Target, a replication protein A OB domain-containing protein from Brassica (possibly one domain of it): MKTSEQIPNLSRFNLSPFPDILSQSNVDDVFIDILGEIVGMGEITERKYAGHSTKLLDIQLRDLSETIIECTLWENHAEDVHSYMKNNKTGPVILIGSLMRTKKFNGKISVQNSRFSTKLFLNEEDIDEISEFKKG

Starting binder, a nanobody of 118 residues: EVQLVESGGGLVQPGGSLRLSCTASGMTGSISGMGWYRQAPGNQRELAATINSNGNTYYADSVKGRFTISRDKNTVYLQMNSLKPEDTAVYYCHLSLQIGKGYDIDYWGQGTQVTVSS

Predicted starting complex, target first:
Amino acid sequence: MKTSEQIPNLSRFNLSPFPDILSQSNVDDVFIDILGEIVGMGEITERKYAGHSTKLLDIQLRDLSETIIECTLWENHAEDVHSYMKNNKTGPVILIGSLMRTKKFNGKISVQNSRFSTKLFLNEEDIDEISEFKKG
Amino acid sequence: EVQLVESGGGLVQPGGSLRLSCTASGMTGSISGMGWYRQAPGNQRELAATINSNGNTYYADSVKGRFTISRDKNTVYLQMNSLKPEDTAVYYCHLSLQIGKGYDIDYWGQGTQVTVSS
Repeated sequence: MKTSEQIPNLSRFNLSPFPDILSQSNVDDVFIDILGEIVGMGEITERKYAGHSTKLLDIQLRDLSETIIECTLWENHAEDVHSYMKNNKTGPVILIGSLMRTKKFNGKISVQNSRFSTKLFLNEEDIDEISEFKKG
Repeated sequence: EVQLVESGGGLVQPGGSLRLSCTASGMTGSISGMGWYRQAPGNQRELAATINSNGNTYYADSVKGRFTISRDKNTVYLQMNSLKPEDTAVYYCHLSLQIGKGYDIDYWGQGTQVTVSS
């Protein structure tokens, strides 16, 4: 059995705690990884700009510090999360978002997915960070 | 009308270098970021490198240490060193343009072919 993969025992994520995201004065449009429970979800809506129409879903995430951040999901991510929440009504839904972008607008800080780079993980049992979150 | 014009692709031997460039024009909003994505035949388009308006860069693990992204105003560059056959793909210039209220829209170039073969 090959054991060399254990030496680079790296976490898949570099998670940013929500209080740290919200307290940083220069956090705009940078990539971060996040972990939280979905505690609120709006409706899928559309925005238009110069002939482009894009679907979005606003959700609220809460981390273990009880801090809540606003999160906007676009296109496929919006549809995937909306569908998951409608089809899975048992227990808390824990979300990891890798390579999310921070946004600052009118003094408020939120996060959103990046195009093609963000991956979302919803209640994936094989992910240690999600299992640990559910224990806290 | 937003336009993205790429150049710099081509055929190169493994270990070689190429420099891609892309110039954006026709914007009516603020550029929040520019970058390069790539797509090999049969694969999904994937991120290679980005640079945001603050100068912060991000690189996919598969290109770290070999590719360098830089930006001069509306032109983004990708210096690709130590090229491998796995880097063979169409490289697409990407522009993220802020359209208000923290929302961005993506624009894409037509792509430039990079082929790494012996």

The site lies on the target's strands and adjoining loops. It includes an acidic stretch at Asp28 and Asp29, aromatic side chains such as Phe31, Tyr49, Trp74 and Phe116, and basic ones such as Arg47, Arg101, Lys103 and Arg115. Residues are numbered sequentially along each chain, without an antibody numbering scheme, and substitutions always refer to the binder.

Every structure and every effect on binding described here is computed, and none is measured. Each step alters the best design so far, called the incumbent, and is compared with it. The first incumbent is the starting nanobody, which has no reliably predicted position on the target.

## Step 1: Asn54Arg

Here Asn54Arg is examined, and predicted binding is essentially unaffected. The substitution replaces a short amide in CDR2 with a long, positively charged side chain. Neither version settles into a dependable pose, so no contacts can be assigned, and Asn54 stays.

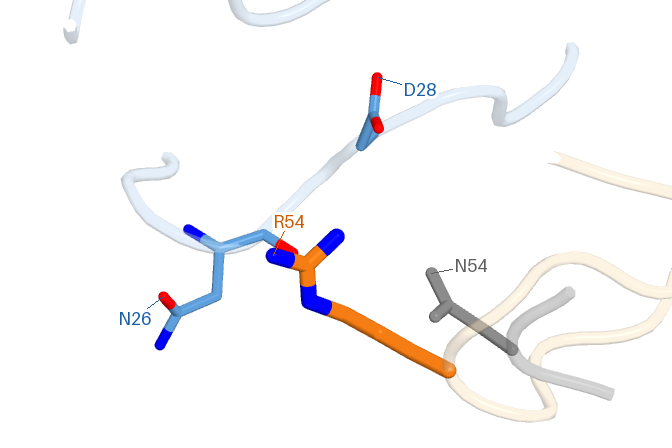
Asn54Arg near target Asn26 and Asp28, with the old side chain in gray, the new one in orange and the target's residues in blue. Only one of the repeated predictions is pictured each time, with dashes for its possible hydrogen bonds; the text goes by what most predictions agree on, which may be fewer bonds.

## Step 2: Asp106Thr

For the Asp106Thr variant, the predicted affinity declines. Threonine removes a negative charge from CDR3. That charge could be useful against a site with several basic residues, but both poses are too uncertain to show it. Asp106 is retained.

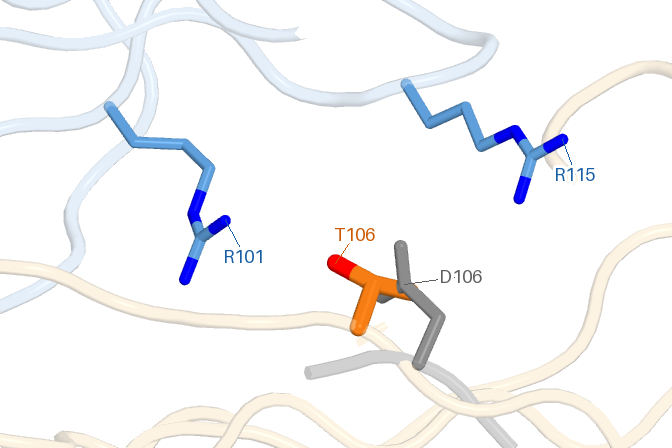
Asp106Thr beside target Arg101 and Arg115.

## Step 3: Asp104Asn/Asp106Ser

The Asp104Asn/Asp106Ser variant, modelled with the target, appears to be a weaker binder. Two CDR3 carboxylates become neutral polar groups, and the placement remains unresolved. The decline again suggests a role for negative charge, though the two effects cannot be separated. Both aspartates stay.

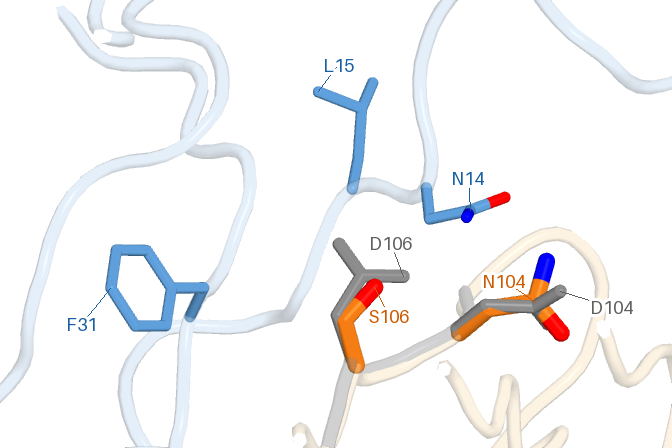
Asp104Asn/Asp106Ser with target Asn14, Leu15 and Phe31, the old binder laid onto the new pose.

## Step 4: Ile105Leu

The binder is changed by Ile105Leu, with no net effect on computed binding. This CDR3 substitution moves a branch along the side chain while conserving size and hydrophobicity. There is no trustworthy interface before or after, and the incumbent stands.

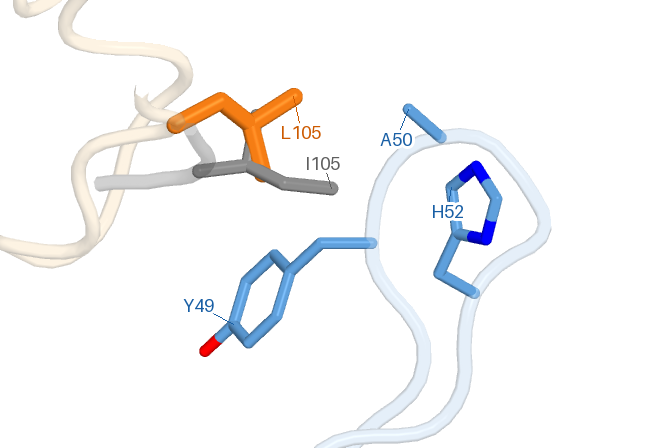
Ile105Leu near target Tyr49, Ala50 and His52.

## Step 5: Ile105Val

For the Ile105Val variant, predicted affinity stays level with the incumbent's. Valine keeps the branching of isoleucine but is one carbon smaller. With the binder still unplaced, this says little about what the position needs in a formed complex. The substitution is not kept.

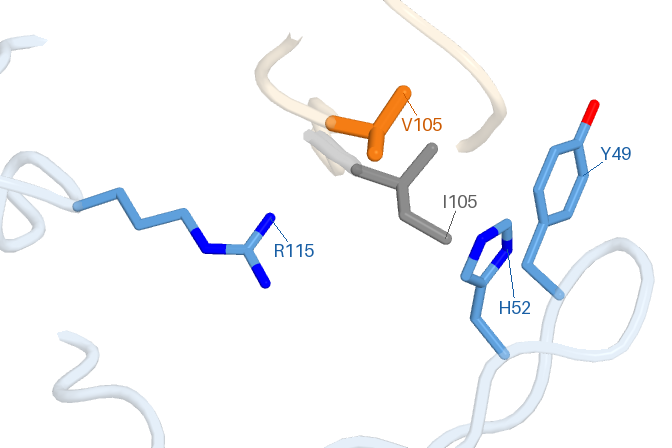
Ile105Val near target Tyr49, His52 and Arg115.

## Step 6: Asn56Ser

With Asn56Ser included, the binder is expected to track the incumbent closely. One small polar residue replaces another in CDR2, and neither has identifiable partners because the pose remains uncertain. The starting sequence is still the incumbent.

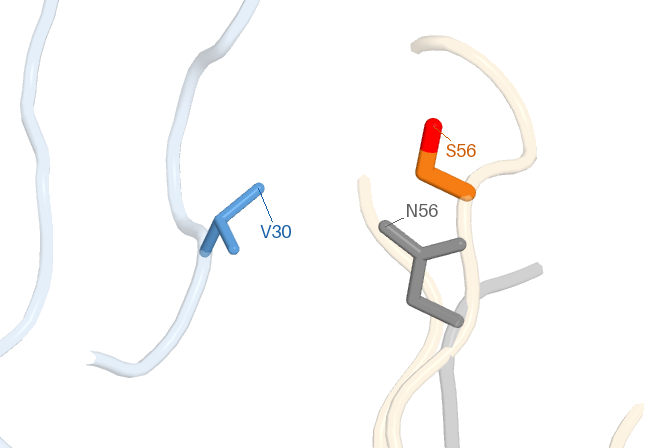
Asn56Ser near target Val30.

## Step 7: Gly33Leu

Here Gly33Leu is examined, and predicted binding is greatly enhanced. The nanobody now takes up a defined pose, in which Leu33 of CDR1 packs against target Asp29, Phe31 and Arg101.

Glycine has no side chain to offer these residues. Leucine can meet both the phenyl ring and the hydrocarbon portions of the charged side chains, so it plausibly fills a gap and anchors the surrounding loops. Gly33Leu enters the incumbent.

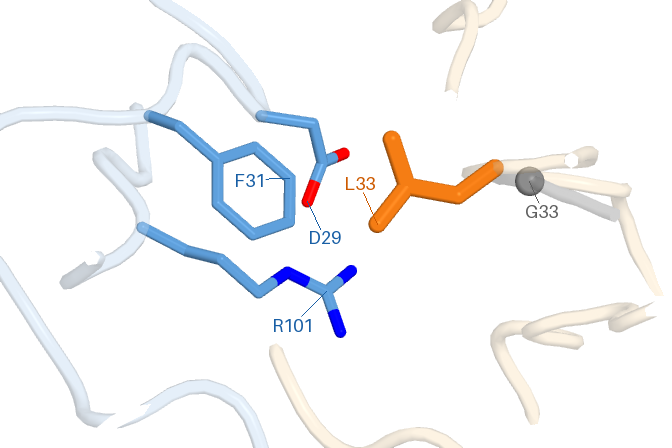
Gly33Leu with target Asp29, Phe31 and Arg101.

## Step 8: Ile99Val/Ile105Leu

For the Ile99Val/Ile105Leu variant, the computed affinity improves. In CDR3, Ile99 rests against target Tyr49, whereas the shorter Val99 rests against the neighbouring Ala50. Binder residue 105 packs against target His52 as either isoleucine or leucine.

The pair may let the loop sit more comfortably along this part of the target. Ile105Leu alone was neutral in step 4, but that binder had no defined pose, so the gain cannot safely be assigned to valine. Both substitutions are carried forward.

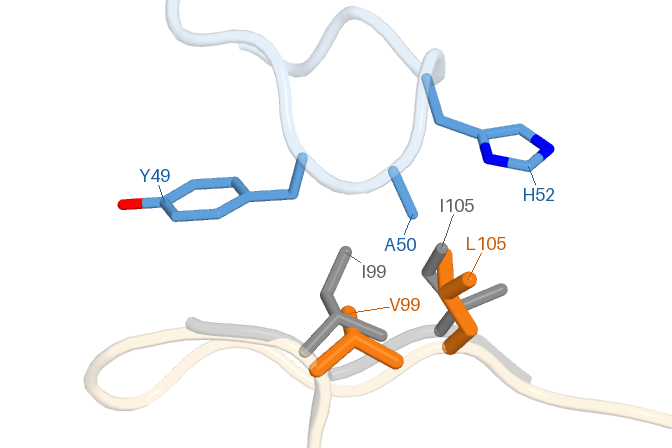
Ile99Val/Ile105Leu with target Tyr49, Ala50 and His52.

## Step 9: Ser96Leu

The Ser96Leu variant is modelled as a much weaker binder. In the incumbent, Ser96 of CDR3 forms a hydrogen bond with target Arg101. With leucine there, the complex no longer has a reliable pose.

Leucine cannot hydrogen-bond through its side chain, and it adds bulk beside an arginine that binder Leu33 already touches. Either could explain the loss. The same residue type that helps at position 33 thus appears to disrupt a nearby polar contact, and Ser96 stays.

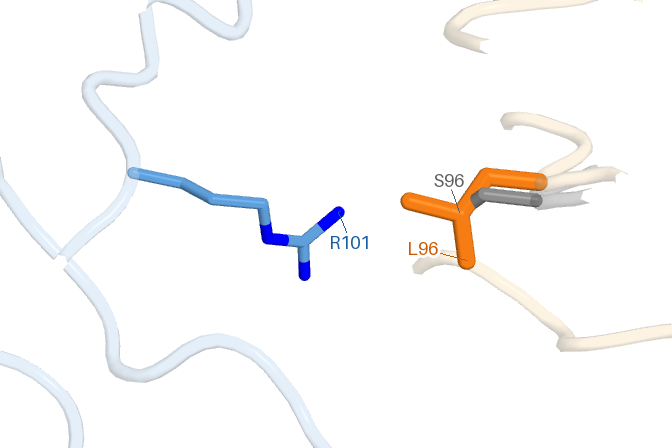
Ser96Leu beside target Arg101.

## Step 10: Asp106Tyr

The binder is changed by Asp106Tyr, and a large impairment of predicted binding follows. Asp106 packs against target Phe116. Tyrosine keeps that contact, adds packing against target Arg115 and forms a hydrogen bond with target Arg101, while binder Leu33 loses its contact with Arg101.

The ring may disturb the arrangement around Leu33. It also removes a negative charge near two arginines, an explanation that fits the declines with threonine in step 2 and serine, as part of a pair, in step 3. New contacts evidently need not repay what they displace. Asp106 is retained.

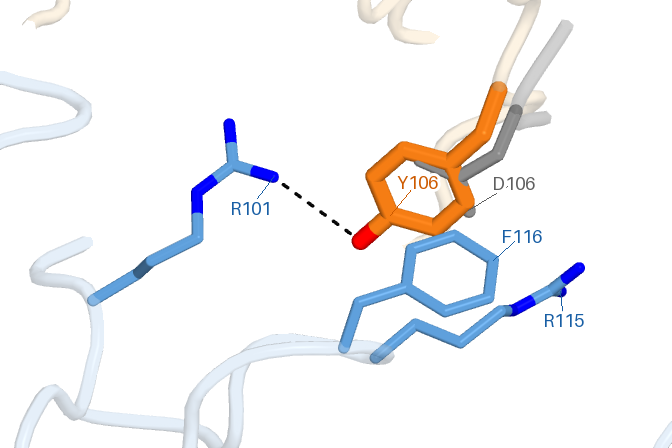
Asp106Tyr with target Arg101, Arg115 and Phe116.

## Step 11: Thr50Val/Tyr58Arg

For the Thr50Val/Tyr58Arg variant, predicted affinity falls far below the incumbent's. Both positions lie in CDR2. Valine packs against target Phe31, as threonine does. Arginine preserves the contacts of Tyr58 with target Phe31 and Leu99, and adds a hydrogen bond to the Phe31 backbone and a salt bridge with target Asp33. Meanwhile, Leu47 of the binder's framework loses contact with Phe31.

A flexible, charged chain may cover this hydrophobic patch less well than a flat ring, and an exposed salt bridge often yields little because it competes with water. The loss of the threonine hydroxyl may also matter. Neither substitution is isolated, and neither is kept.

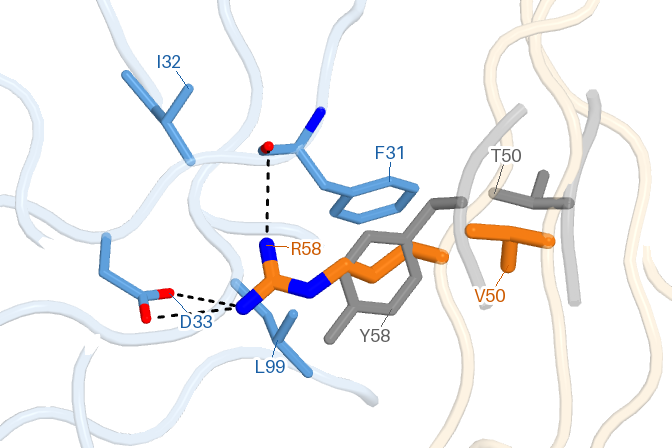
Thr50Val/Tyr58Arg with target Phe31, Ile32, Asp33 and Leu99.

## Step 12: Val99Met

With Val99Met included, the binder is predicted to underperform the incumbent. Val99 packs against target Ala50, but methionine finds no persistent partner, and binder Leu105 loses its contact with target His52. A long, flexible side chain seems to hold this part of CDR3 less well than a compact, branched one. Val99 stays.

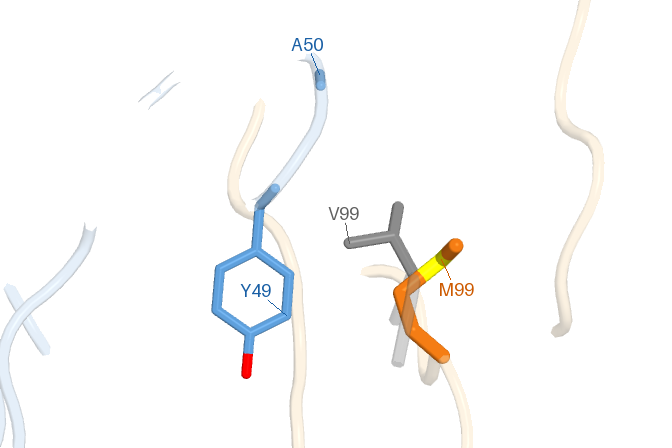
Val99Met near target Tyr49 and Ala50.

## Step 13: Val99Leu/Gly102His

Here Val99Leu/Gly102His is examined, and computed binding is diminished. Binder Leu99 only grazes target Tyr49, in place of valine's packing against Ala50. Further along CDR3, the backbone hydrogen bond from Gly102 to target Gln112 gives way to histidine packing against target Thr72. The hydrogen bond between framework Tyr37 and target Ser117 also disappears, as does the contact between binder Leu105 and target His52.

These scattered losses suggest a shift in how the binder sits. Leucine may share methionine's difficulty, or the loop may need a backbone shape that glycine adopts most easily. The incumbent is unchanged.

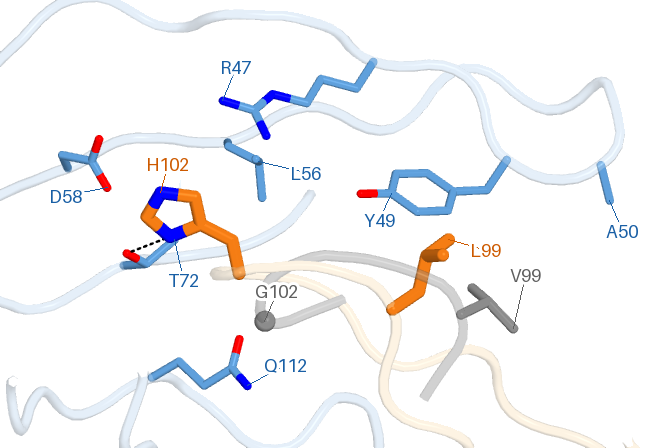
Val99Leu/Gly102His with target residues including Tyr49, Ala50, Thr72 and Gln112.

## Step 14: Gly100Ala

For the Gly100Ala variant, the predicted affinity improves. The CDR3 residue itself makes little contact, brushing target Tyr49 as glycine and target Arg47 as alanine. Its neighbours gain more. Binder Val99 now packs against Tyr49, the backbone of binder Lys101 hydrogen-bonds to Arg47, and binder Tyr103 hydrogen-bonds to the Arg47 backbone.

A methyl group restricts the conformations open to a glycine backbone, so alanine probably favors a loop shape that presents these neighbours well. Gly100Ala joins the incumbent.

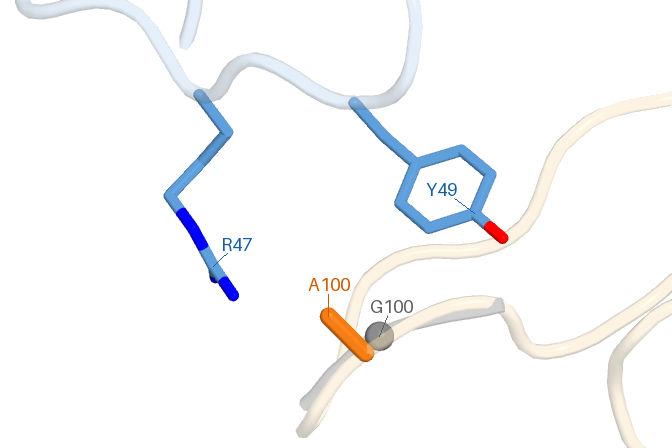
Gly100Ala beside target Arg47 and Tyr49.

## Step 15: Tyr58Phe/Tyr103Asn

The Tyr58Phe/Tyr103Asn variant appears in the modelled complex to be a far weaker binder. In CDR2, phenylalanine preserves the packing of Tyr58 against target Phe31 and Leu99. In CDR3, Tyr103 lies against target Arg47, Lys48, Tyr49, Thr54 and Trp74, with hydrogen bonds to Thr54 and the Arg47 backbone. Asparagine retains only the Trp74 contact. A new hydrogen bond from binder Ser32 to target Arg101 does not make up the difference.

The contacts point to the loss of the Tyr103 ring and hydroxyl as the likelier cause, although the pairing leaves a cost from Tyr58Phe open. Both tyrosines stay.

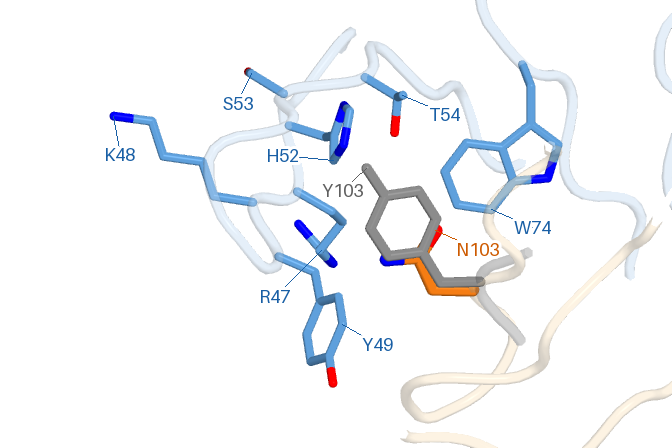
Tyr103Asn with target residues including Arg47, Lys48, Tyr49, Thr54 and Trp74.

## The resulting design

The best design is the incumbent from step 14, carrying Gly33Leu/Ile99Val/Gly100Ala/Ile105Leu. It has a confidently modelled interface and is predicted to bind far better than the starting nanobody.

Final sequence: EVQLVESGGGLVQPGGSLRLSCTASGMTGSISLMGWYRQAPGNQRELAATINSNGNTYYADSVKGRFTISRDKNTVYLQMNSLKPEDTAVYYCHLSLQVAKGYDLDYWGQGTQVTVSS

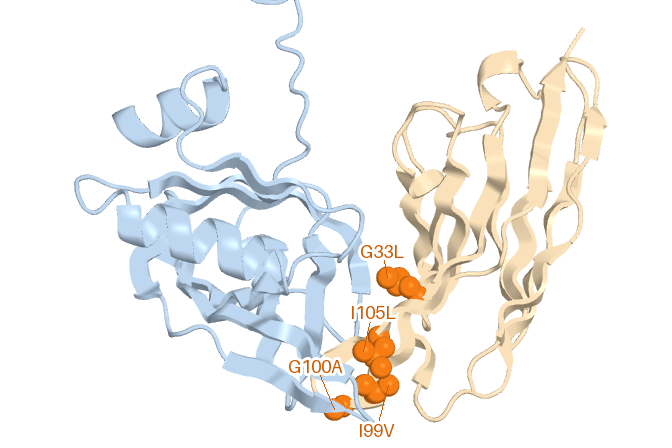
The whole final complex, with the target in pale blue, the binder in pale orange and the side chains that differ from the start as orange spheres.

## What the target asks of a binder

The predictions favor close packing around target Phe31. A hydrophobic side chain at binder position 33, here leucine, gives the one large gain, and binder Leu47, Thr50 and Tyr58 surround the same ring. Nearby, binder Asn52 and Asn54 hydrogen-bond to the target backbone at Asn26, Asp28 and Asp29.

Against the target's basic residues, the predictions favor a small hydrogen-bonding side chain at binder position 96 and acidic ones at 104 and 106. In the final model, Ser96 hydrogen-bonds to Arg101, Asp104 forms salt bridges with Arg101 and Lys103 despite lying near target Asp29, and Asp106 pairs with Arg115. Framework Tyr37 and Trp108 pack against the adjacent target Phe116.

Along the target segment from Arg47 to Thr54, the favored CDR3 has a compact valine at 99, alanine at 100, a tyrosine at 103 that both packs and hydrogen-bonds, and an aliphatic residue at 105. Gly102 is best left in place, though it was changed only as part of a pair.

The predictions disfavor bulk at binder position 96, longer side chains at 99, loss of the charge at 106, and the paired substitutions that remove the aromatic ring at 58 or 103. A new hydrogen bond or salt bridge is a poor guide when it comes at the expense of established packing.